# Editing a nanobody against an archaeal homing endonuclease protein

The target is a homing endonuclease LAGLIDADG domain-containing protein from Archaea.

Target sequence: MRVDWNRHPVSVHSDDKEELERLVNFLKLKYSIRKRSLVMEDREEGGFLFFLYQPCDPRWVAEFMNL

Starting nanobody, numbered sequentially like the target: EVQLQASGGGLVQAGGSLRLSCAASGRTLYVINMAWFRQAPGKEREFVTAINRYTGSTSYTDSVKGRFTISRDNAKNTVYLEMNSLKPEDTAVYYCATNSIFYSYVPTSESQYQYWGQGTQVTVSS

In silico complex, binder last:
């Protein structure tokens, strides 16, 4: 999984679609992150991505990675 | 938007120890990984060690494992490199680097790092 915090909008990438769906659900349920794209195919790099359209703390993603 | 200040270099005899510091300032919430690279005269810059500030995950190049330790103090936006059992081969300019990209692994490639500090010279004499 890769998150580009310098991008506007912020992008989240993985070769594992289910990992991204779990992250989306985690951010929604615990941190009320609702403004985001659907998980989609990454036509440029392969794998999957979604975009975040509202502020998200990098520490919340780190928390998810430790589950 | 991120500035890095490396310090703690110097001259030391073989078998000695040094502690390097790298302090980040500016847009520090997005300082994800902090790394040390080094460059000896006439050689390519090489990865030494890195830490993800938020997960605490680390990586070390093989030649420093057991001798060097990276640690963090997130309250000060600072990482430390404790260098023990120093060898003449450790002589180099040490560079601190960071990125704003979260990976599932600790990145070890120079091209993965976006912001670089001024180097600090470490000289190990025999």
């Amino acid at each position: 999984m890769r998150v580009d915090w310098n991008r506007h909008p912020v992008s989240v990438h993985s070769d594992d679609k289910e990992e991204l769906e779990r992250l989306v659900n985690f951010l929604k349920l615990k941190y009320s992150i609702r403004k985001r794209s659907l998980v989609m195919e990454d036509r440029e790099e392969g794998g999957f991505l979604f975009f975040l359209y509202q502020p998200c703390d990098p520490r919340w993603v780190a928390e998810f990675m430790n589950l | 938007e991120v500035q890095l200040q490396a310090s703690g270099g110097g001259l030391v005899q073989a078998g000695g120890s040094l502690r390097l510091s790298c302090a980040a300032s500016g847009r520090t919430l997005y300082v994800i990984n902090m790394a040390w690279f080094r460059q000896a005269p006439g050689k390519e810059r090489e990865f030494v060690t890195a830490i993800n500030r938020y997960t605490g995950s680390t990586s070390y190049t093989d030649s420093v494992k057991g001798r060097f330790t990276i640690s963090r103090d997130n309250a000060k936006n600072t990482v430390y490199l404790e260098m023990n059992s120093l060898k003449p081969e450790d002589t180099a300019v040490y560079y601190c680097a960071t990125n704003s990209i979260f990976y599932s692994y600790v990145p070890t490639s120079e091209s993965q790092y976006q912001y670089w500090g001024q180097g600090t010279q470490v000289t190990v004499s025999s």

All structures and binding effects here are computed predictions, and none is an experimental measurement.

1. Is predicted binding preserved when the binder's tyrosine 115 changes to glutamine? Yes, essentially preserved. Tyr115, in the CDR3 loop, only grazes target Asn6, and glutamine makes no lasting contact. The neighboring binder Gln114 also loses its hydrogen bond to Asn6, which suggests that this bond contributes little here. The starting design remains the running best.

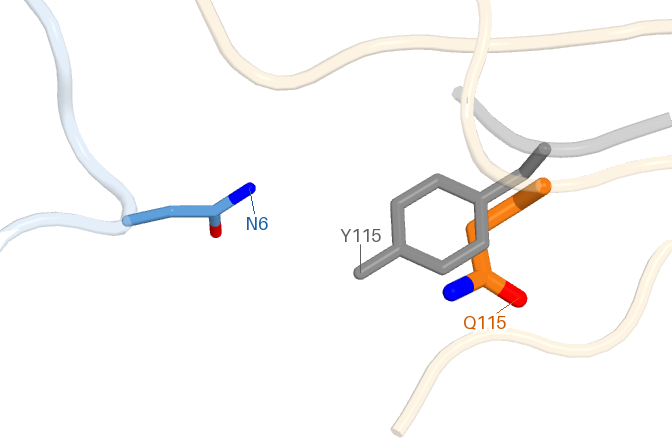
Tyrosine 115 to glutamine beside target Asn6, with the old side chain in gray, the new one in orange and the target in blue. These views use one predicted model apiece and draw its polar contacts as dashes; the discussion ignores those that don't recur across predictions.

2. Is the mutant with isoleucine 32 to arginine and tyrosine 54 to phenylalanine expected to bind worse? Yes, far worse. In the running best, Ile32 of CDR1 rests against target Trp5 and Pro58, and Tyr54 of CDR2 against target Pro58 and Arg59. The mutant cannot be placed reliably on the target. A charge may be unwelcome on the nonpolar Trp5 and Pro58 patch, or the tyrosine hydroxyl may be missed, but the pair does not separate these causes.

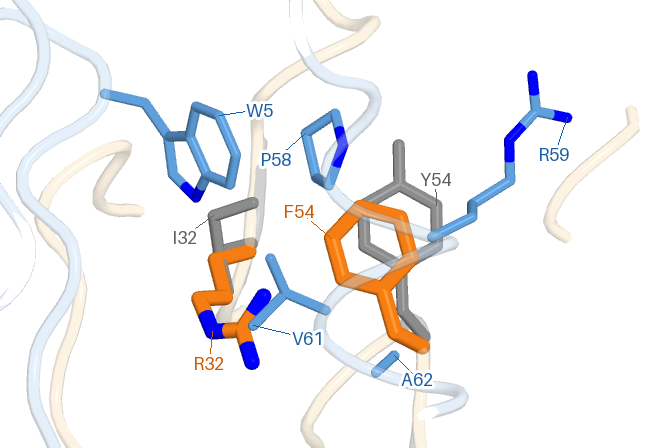
Isoleucine 32 to arginine and tyrosine 54 to phenylalanine, overlaid on the earlier pose, with target Trp5, Pro58 and Arg59.

3. Is predicted binding lost with serine 100 to arginine? No, there is a large gain. Ser100, in CDR3, forms a backbone-to-backbone hydrogen bond with target Trp5. Arginine keeps it, bonds to the Trp5 backbone through its side chain, and lies against target Asn6. Nearby, binder Phe102 shifts its packing from target Val3 to Trp5. A larger polar side chain probably engages this target loop where serine falls short. This mutant becomes the running best.

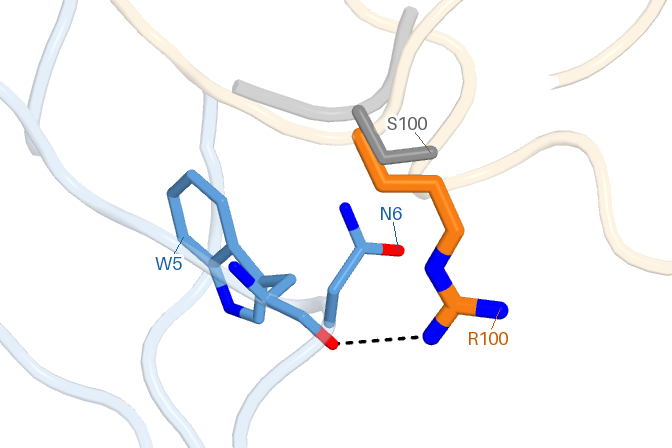
Serine 100 to arginine, with target Trp5 and Asn6.

4. Is tyrosine 30 to valine, together with glutamine 114 to tryptophan, an upgrade? No, it is predicted to be a steep downgrade. Tyr30, in CDR1, covers target Trp5 and Pro58, while Gln114, in CDR3, hydrogen-bonds to target Asn6. No dependable bound structure emerges after the edits. Valine may fit the patch poorly, or bulky tryptophan may crowd a polar site, and neither can be singled out.

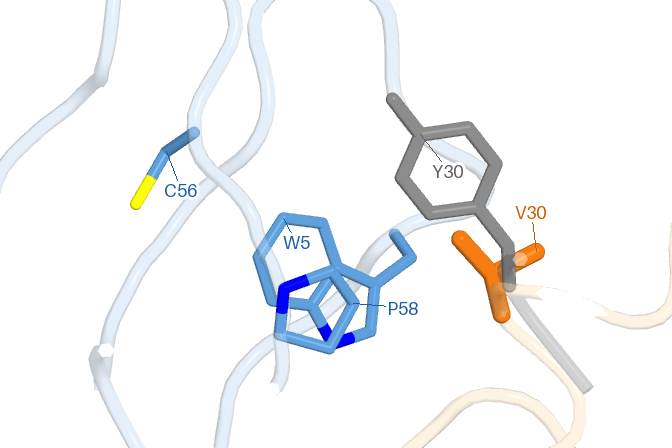
Tyrosine 30 to valine, with target Trp5, Cys56 and Pro58.

5. What's the binding verdict on arginine 100 to histidine with tyrosine 115 to phenylalanine? Unfavorable: much weaker predicted binding. His100 keeps the backbone pairing with target Trp5 and the contact with Asn6, but lacks arginine's side-chain hydrogen bond. Binder Phe102 moves its packing back from Trp5 to target Val3, and Phe115 gives up tyrosine's faint touch on Asn6. Either edit, or their combination, could be responsible.

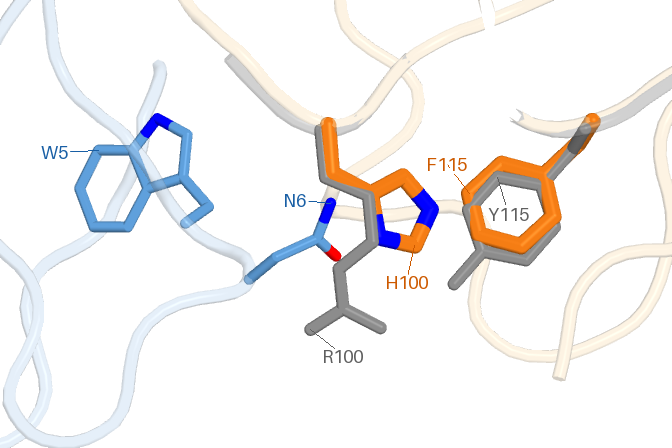
Arginine 100 to histidine and tyrosine 115 to phenylalanine, with target Trp5 and Asn6.

6. Is predicted binding preserved with leucine 29 to phenylalanine and tyrosine 103 to serine? No, it's reduced. In CDR1, Phe29 keeps leucine's contact with target Pro58 and adds Asp57. In CDR3, Ser103 still meets target Arg2. Elsewhere, binder Thr55 leaves target Ala62, binder Ile101 leaves target Asp4, and binder Arg100 loses its side-chain bond to target Trp5. The pair seems to loosen the wider interface despite the local gain.

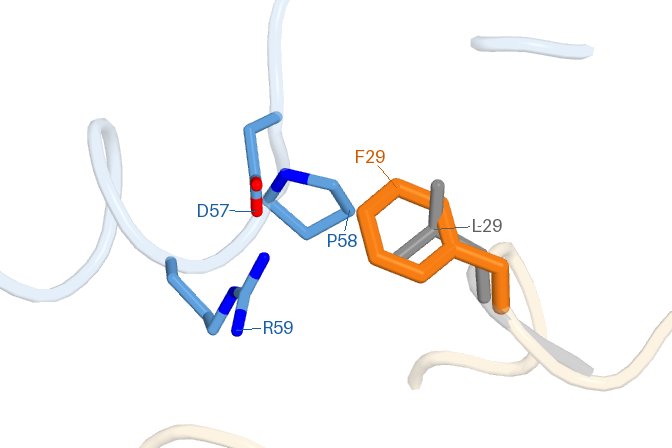
Leucine 29 to phenylalanine, with target Asp57, Pro58 and Arg59.

7. Is the mutant with tyrosine 30 to proline and asparagine 33 to aspartate expected to bind worse? No, better. Pro30 sits against target Trp5 and Pro58, as tyrosine does, and binder position 33 has no stable target contact before or after. Binder Phe102 gains target Pro58 and binder Tyr115 hydrogen-bonds to target Asn6, while binder Leu29 leaves Pro58 and Arg100 leaves Asn6. Proline may stiffen CDR1 in a useful shape, though aspartate could also act indirectly. Both edits join the running best.

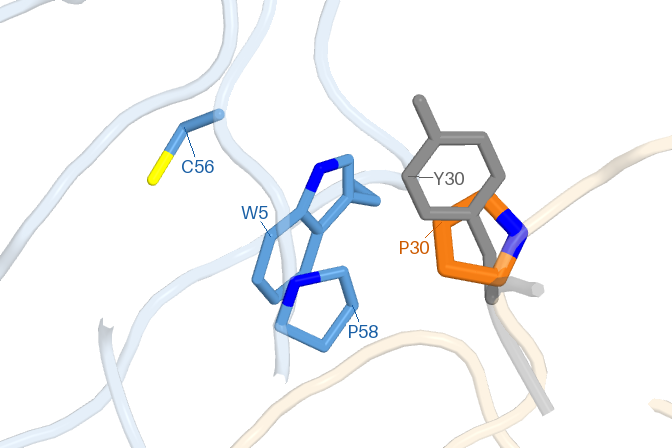
Tyrosine 30 to proline, with target Trp5, Cys56 and Pro58.

8. Is predicted binding lost with tyrosine 54 to aspartate? Yes, it declines sharply. Tyr54 leans on Pro58 and Arg59 in the target's helix, and the aspartate mutant finds no convincing placement. An acid near an arginine looks attractive on paper, but this short, charged side chain probably cannot replace the broad surface of the ring.

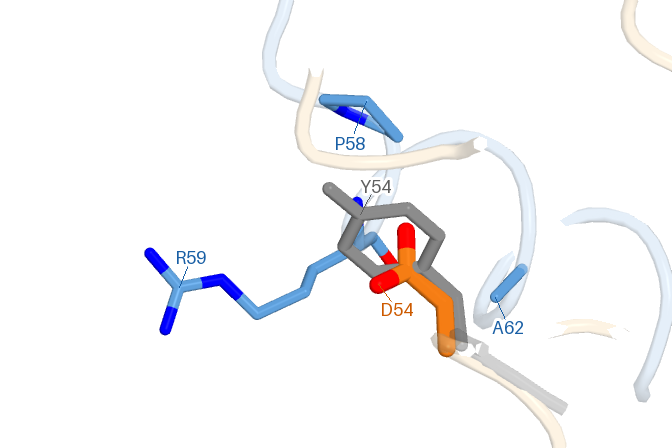
Tyrosine 54 to aspartate, overlaid on the earlier pose, with target Pro58, Arg59 and Ala62.

9. Is isoleucine 32 to phenylalanine, together with tyrosine 103 to isoleucine, an upgrade? No, the prediction is a major downgrade. Ile32 nestles against target Trp5 and Pro58, and Tyr103 lies against target Arg2. The mutant's position is too uncertain to read new contacts. Phenylalanine may be too large for the first site, or isoleucine may be a poor substitute for a flat ring beside arginine.

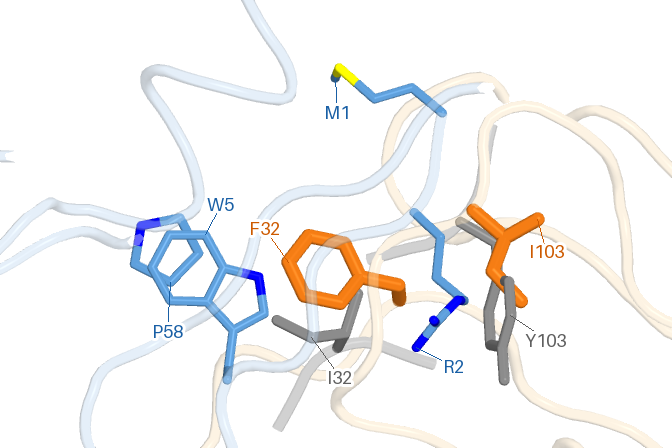
Isoleucine 32 to phenylalanine and tyrosine 103 to isoleucine, with target Met1, Arg2, Trp5 and Pro58.

10. What's the binding verdict on isoleucine 101 to proline with tyrosine 115 to histidine? Unfavorable: far weaker computed binding. Ile101 contacts Arg2 and Asp4 on the target's opening strand, and Tyr115 hydrogen-bonds to target Asn6. The edited binder has no trustworthy bound arrangement. Proline restricts the backbone and could distort the stretch of CDR3 that pairs with this strand, although histidine's share of the loss is unknown.

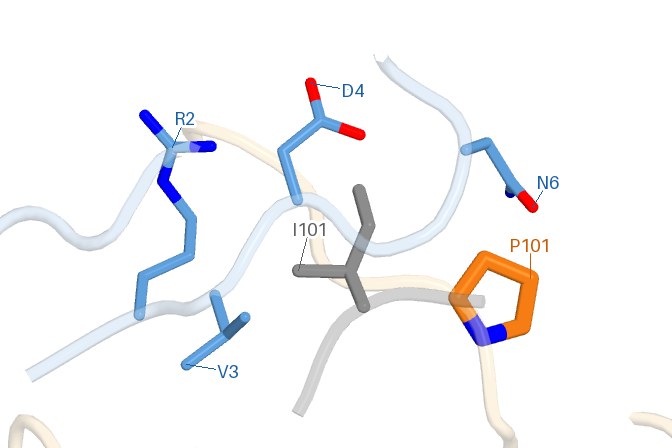
Isoleucine 101 to proline, with target Arg2, Val3, Asp4 and Asn6.

11. Is predicted binding preserved with arginine 100 to leucine and tyrosine 103 to valine? No, it's greatly reduced. In the running best, Arg100 pairs its backbone with target Trp5 and also rests against that residue, while Tyr103 contacts target Arg2. The mutant cannot be positioned with confidence. Leucine removes a polar group and valine removes a ring, and either loss could matter.

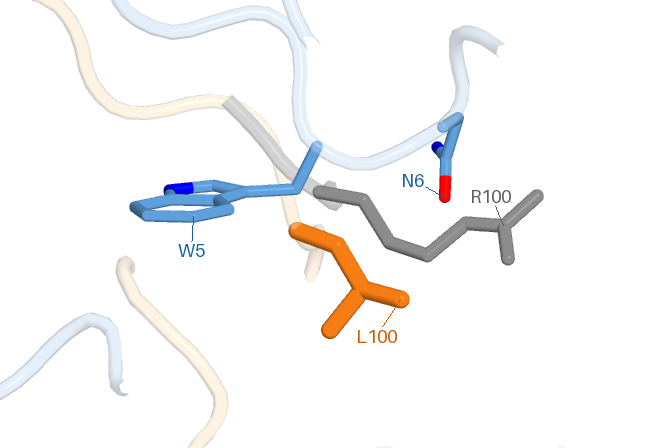
Arginine 100 to leucine, with target Trp5 and Asn6.

12. Is the serine 104 to aspartate mutant expected to bind worse? Yes, much worse. Ser104, in CDR3, pairs backbone to backbone with target Met1. Aspartate bonds to the Met1 backbone through its side chain instead, and touches target Met1 and Met65. The likely costs are the lost backbone pairing and a charge set among nonpolar methionine side chains. New contacts do not necessarily make a better interface.

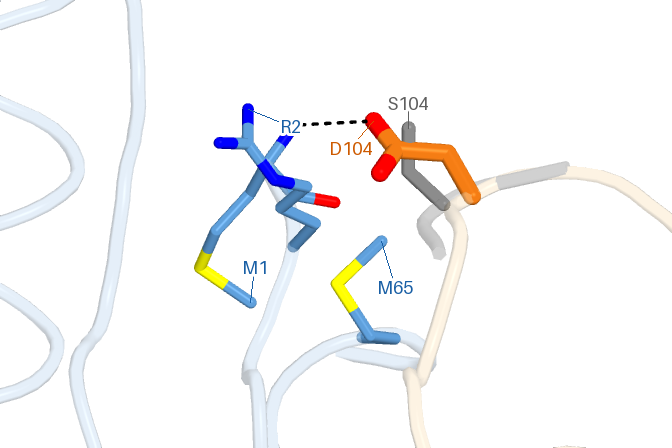
Serine 104 to aspartate, with target Met1, Arg2 and Met65.

13. Is predicted binding lost with tyrosine 54 to leucine? Yes, it falls a long way. Leucine keeps target Pro58 but exchanges Arg59 for Ala62. Binder Ile32 loses Pro58, and binder Phe102 trades target Trp5 and Pro58 for Val3, although binder Arg100 regains target Asn6. With both aspartate and leucine faring poorly, the site appears to favor tyrosine's shape, and nonpolar character alone seems insufficient.

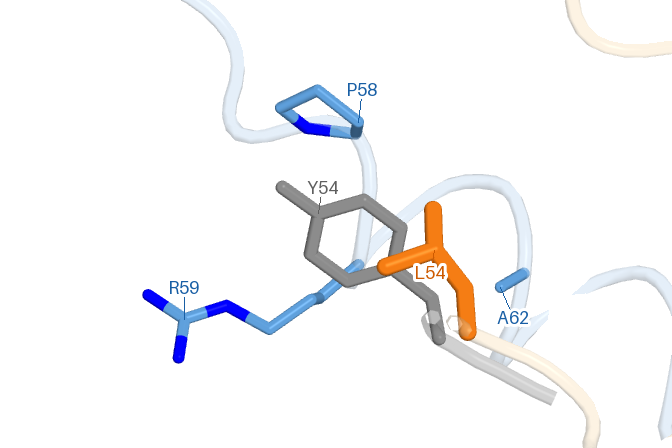
Tyrosine 54 to leucine, with target Pro58, Arg59 and Ala62.

14. Is proline 30 to threonine, together with isoleucine 32 to valine, an upgrade? No, it is modelled as a large downgrade. Both original residues press against target Trp5 and Pro58, and the mutant yields no reliable complex. Threonine adds polarity and backbone freedom, while valine trims away a carbon. Either could spoil a close fit between CDR1 and this patch.

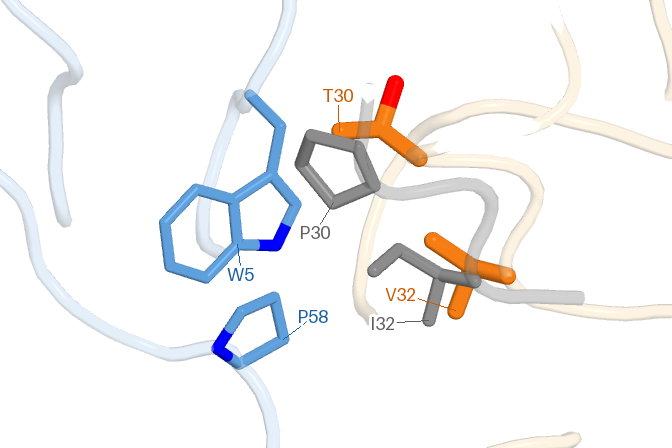
Proline 30 to threonine and isoleucine 32 to valine, with target Trp5 and Pro58.

15. What's the binding verdict on arginine 100 to histidine alone? Indifferent: no real predicted change. Histidine preserves the backbone bond with target Trp5 and moves its packing from Trp5 to Asn6. Binder Gln114 and Tyr115 lose their hydrogen bonds to Asn6 at little apparent cost. The large drop in mutant 5 may therefore reflect its Phe115 or its different CDR1. The running best keeps Arg100.

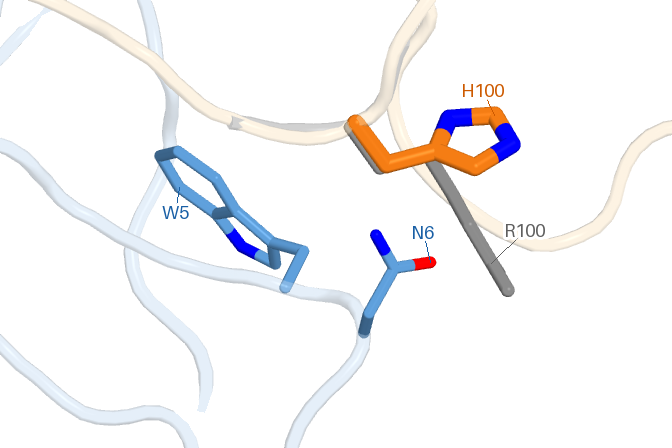
Arginine 100 to histidine, with target Trp5 and Asn6.

16. Is predicted binding preserved with leucine 29 to glutamate and glutamine 114 to lysine? Preserved and improved. Neither Leu29 nor Glu29 holds a steady contact with the target. Lys114 only brushes target Asn6, giving up glutamine's hydrogen bond, while binder Asn99 in CDR3 gains one to the same residue. These small shifts do not clearly explain the improvement. Both edits enter the running best.

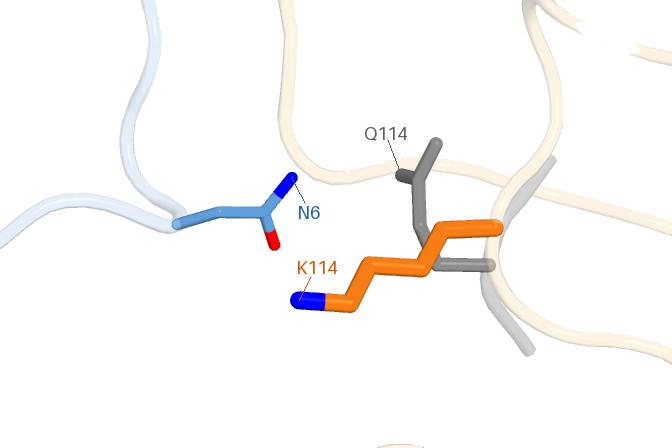
Glutamine 114 to lysine, with target Asn6.

17. Is the mutant with phenylalanine 102 to tyrosine and serine 104 to alanine expected to bind worse? Yes, far worse. Phe102 pairs its backbone with target Val3 and sits among target Trp5, Pro58, Val61, Ala62 and Met65. Ser104 bonds to target Met1 through both backbone and side chain. The mutant has no credible placement. Tyrosine would bring a hydroxyl into a nonpolar pocket, and alanine removes a hydroxyl that is in use, so both edits are plausible causes.

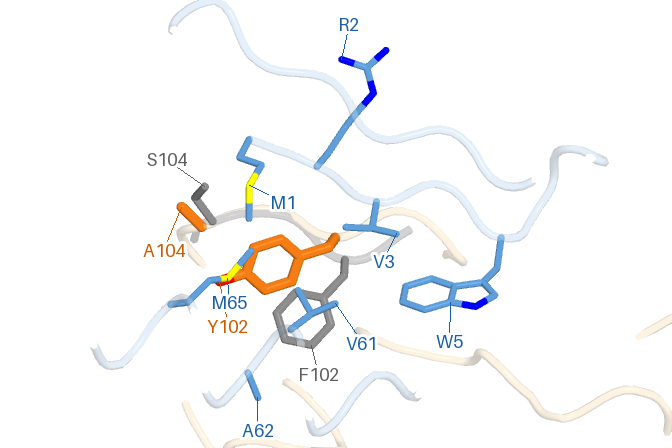
Phenylalanine 102 to tyrosine and serine 104 to alanine, overlaid on the earlier pose, with target Met1, Val3, Trp5, Val61, Ala62 and Met65.

The best design overall is mutant 16, which is predicted to bind far better than the start and has a confidently modelled interface. It carries leucine 29 to glutamate, tyrosine 30 to proline, asparagine 33 to aspartate, serine 100 to arginine and glutamine 114 to lysine.

Final sequence: EVQLQASGGGLVQAGGSLRLSCAASGRTEPVIDMAWFRQAPGKEREFVTAINRYTGSTSYTDSVKGRFTISRDNAKNTVYLEMNSLKPEDTAVYYCATNRIFYSYVPTSESQYKYWGQGTQVTVSS

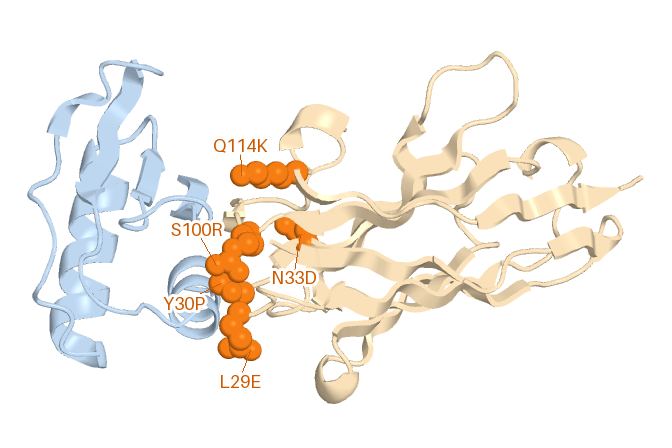
The final complex, with the target in pale blue, the binder in pale orange and the side chains that differ from the start as orange spheres.

The predictions favor a binder whose CDR3 runs along the start of the target chain, with the backbones of binder positions 100, 102 and 104 bonded to target Trp5, Val3 and Met1. Position 100 does best with a large polar side chain: arginine gives the only gain traceable to a single edit, and histidine matches it in one setting. The favored binder keeps Phe102 in the nonpolar pocket between target Trp5 and the helix, a small Ser104 beside Met1, and Ile101 and Tyr103 against target Arg2.

Around this core, the predictions favor compact, nonpolar Pro30 and Ile32 on target Trp5 and Pro58, Tyr54 on target Pro58 and Arg59, and Thr55 beside target Ala62. Binder Asn99 and Tyr115 hydrogen-bond to target Asn6, though that residue's partners can vary. Charges are accommodated at binder positions 29, 33 and 114, which have little or no target contact in the final design.

The clearest things to avoid in the binder are aspartate or leucine at 54 and aspartate at 104. On the less direct evidence of paired edits, the predictions also discourage replacing Ile32 or Tyr103, putting proline at 101, and adding a hydroxyl to Phe102.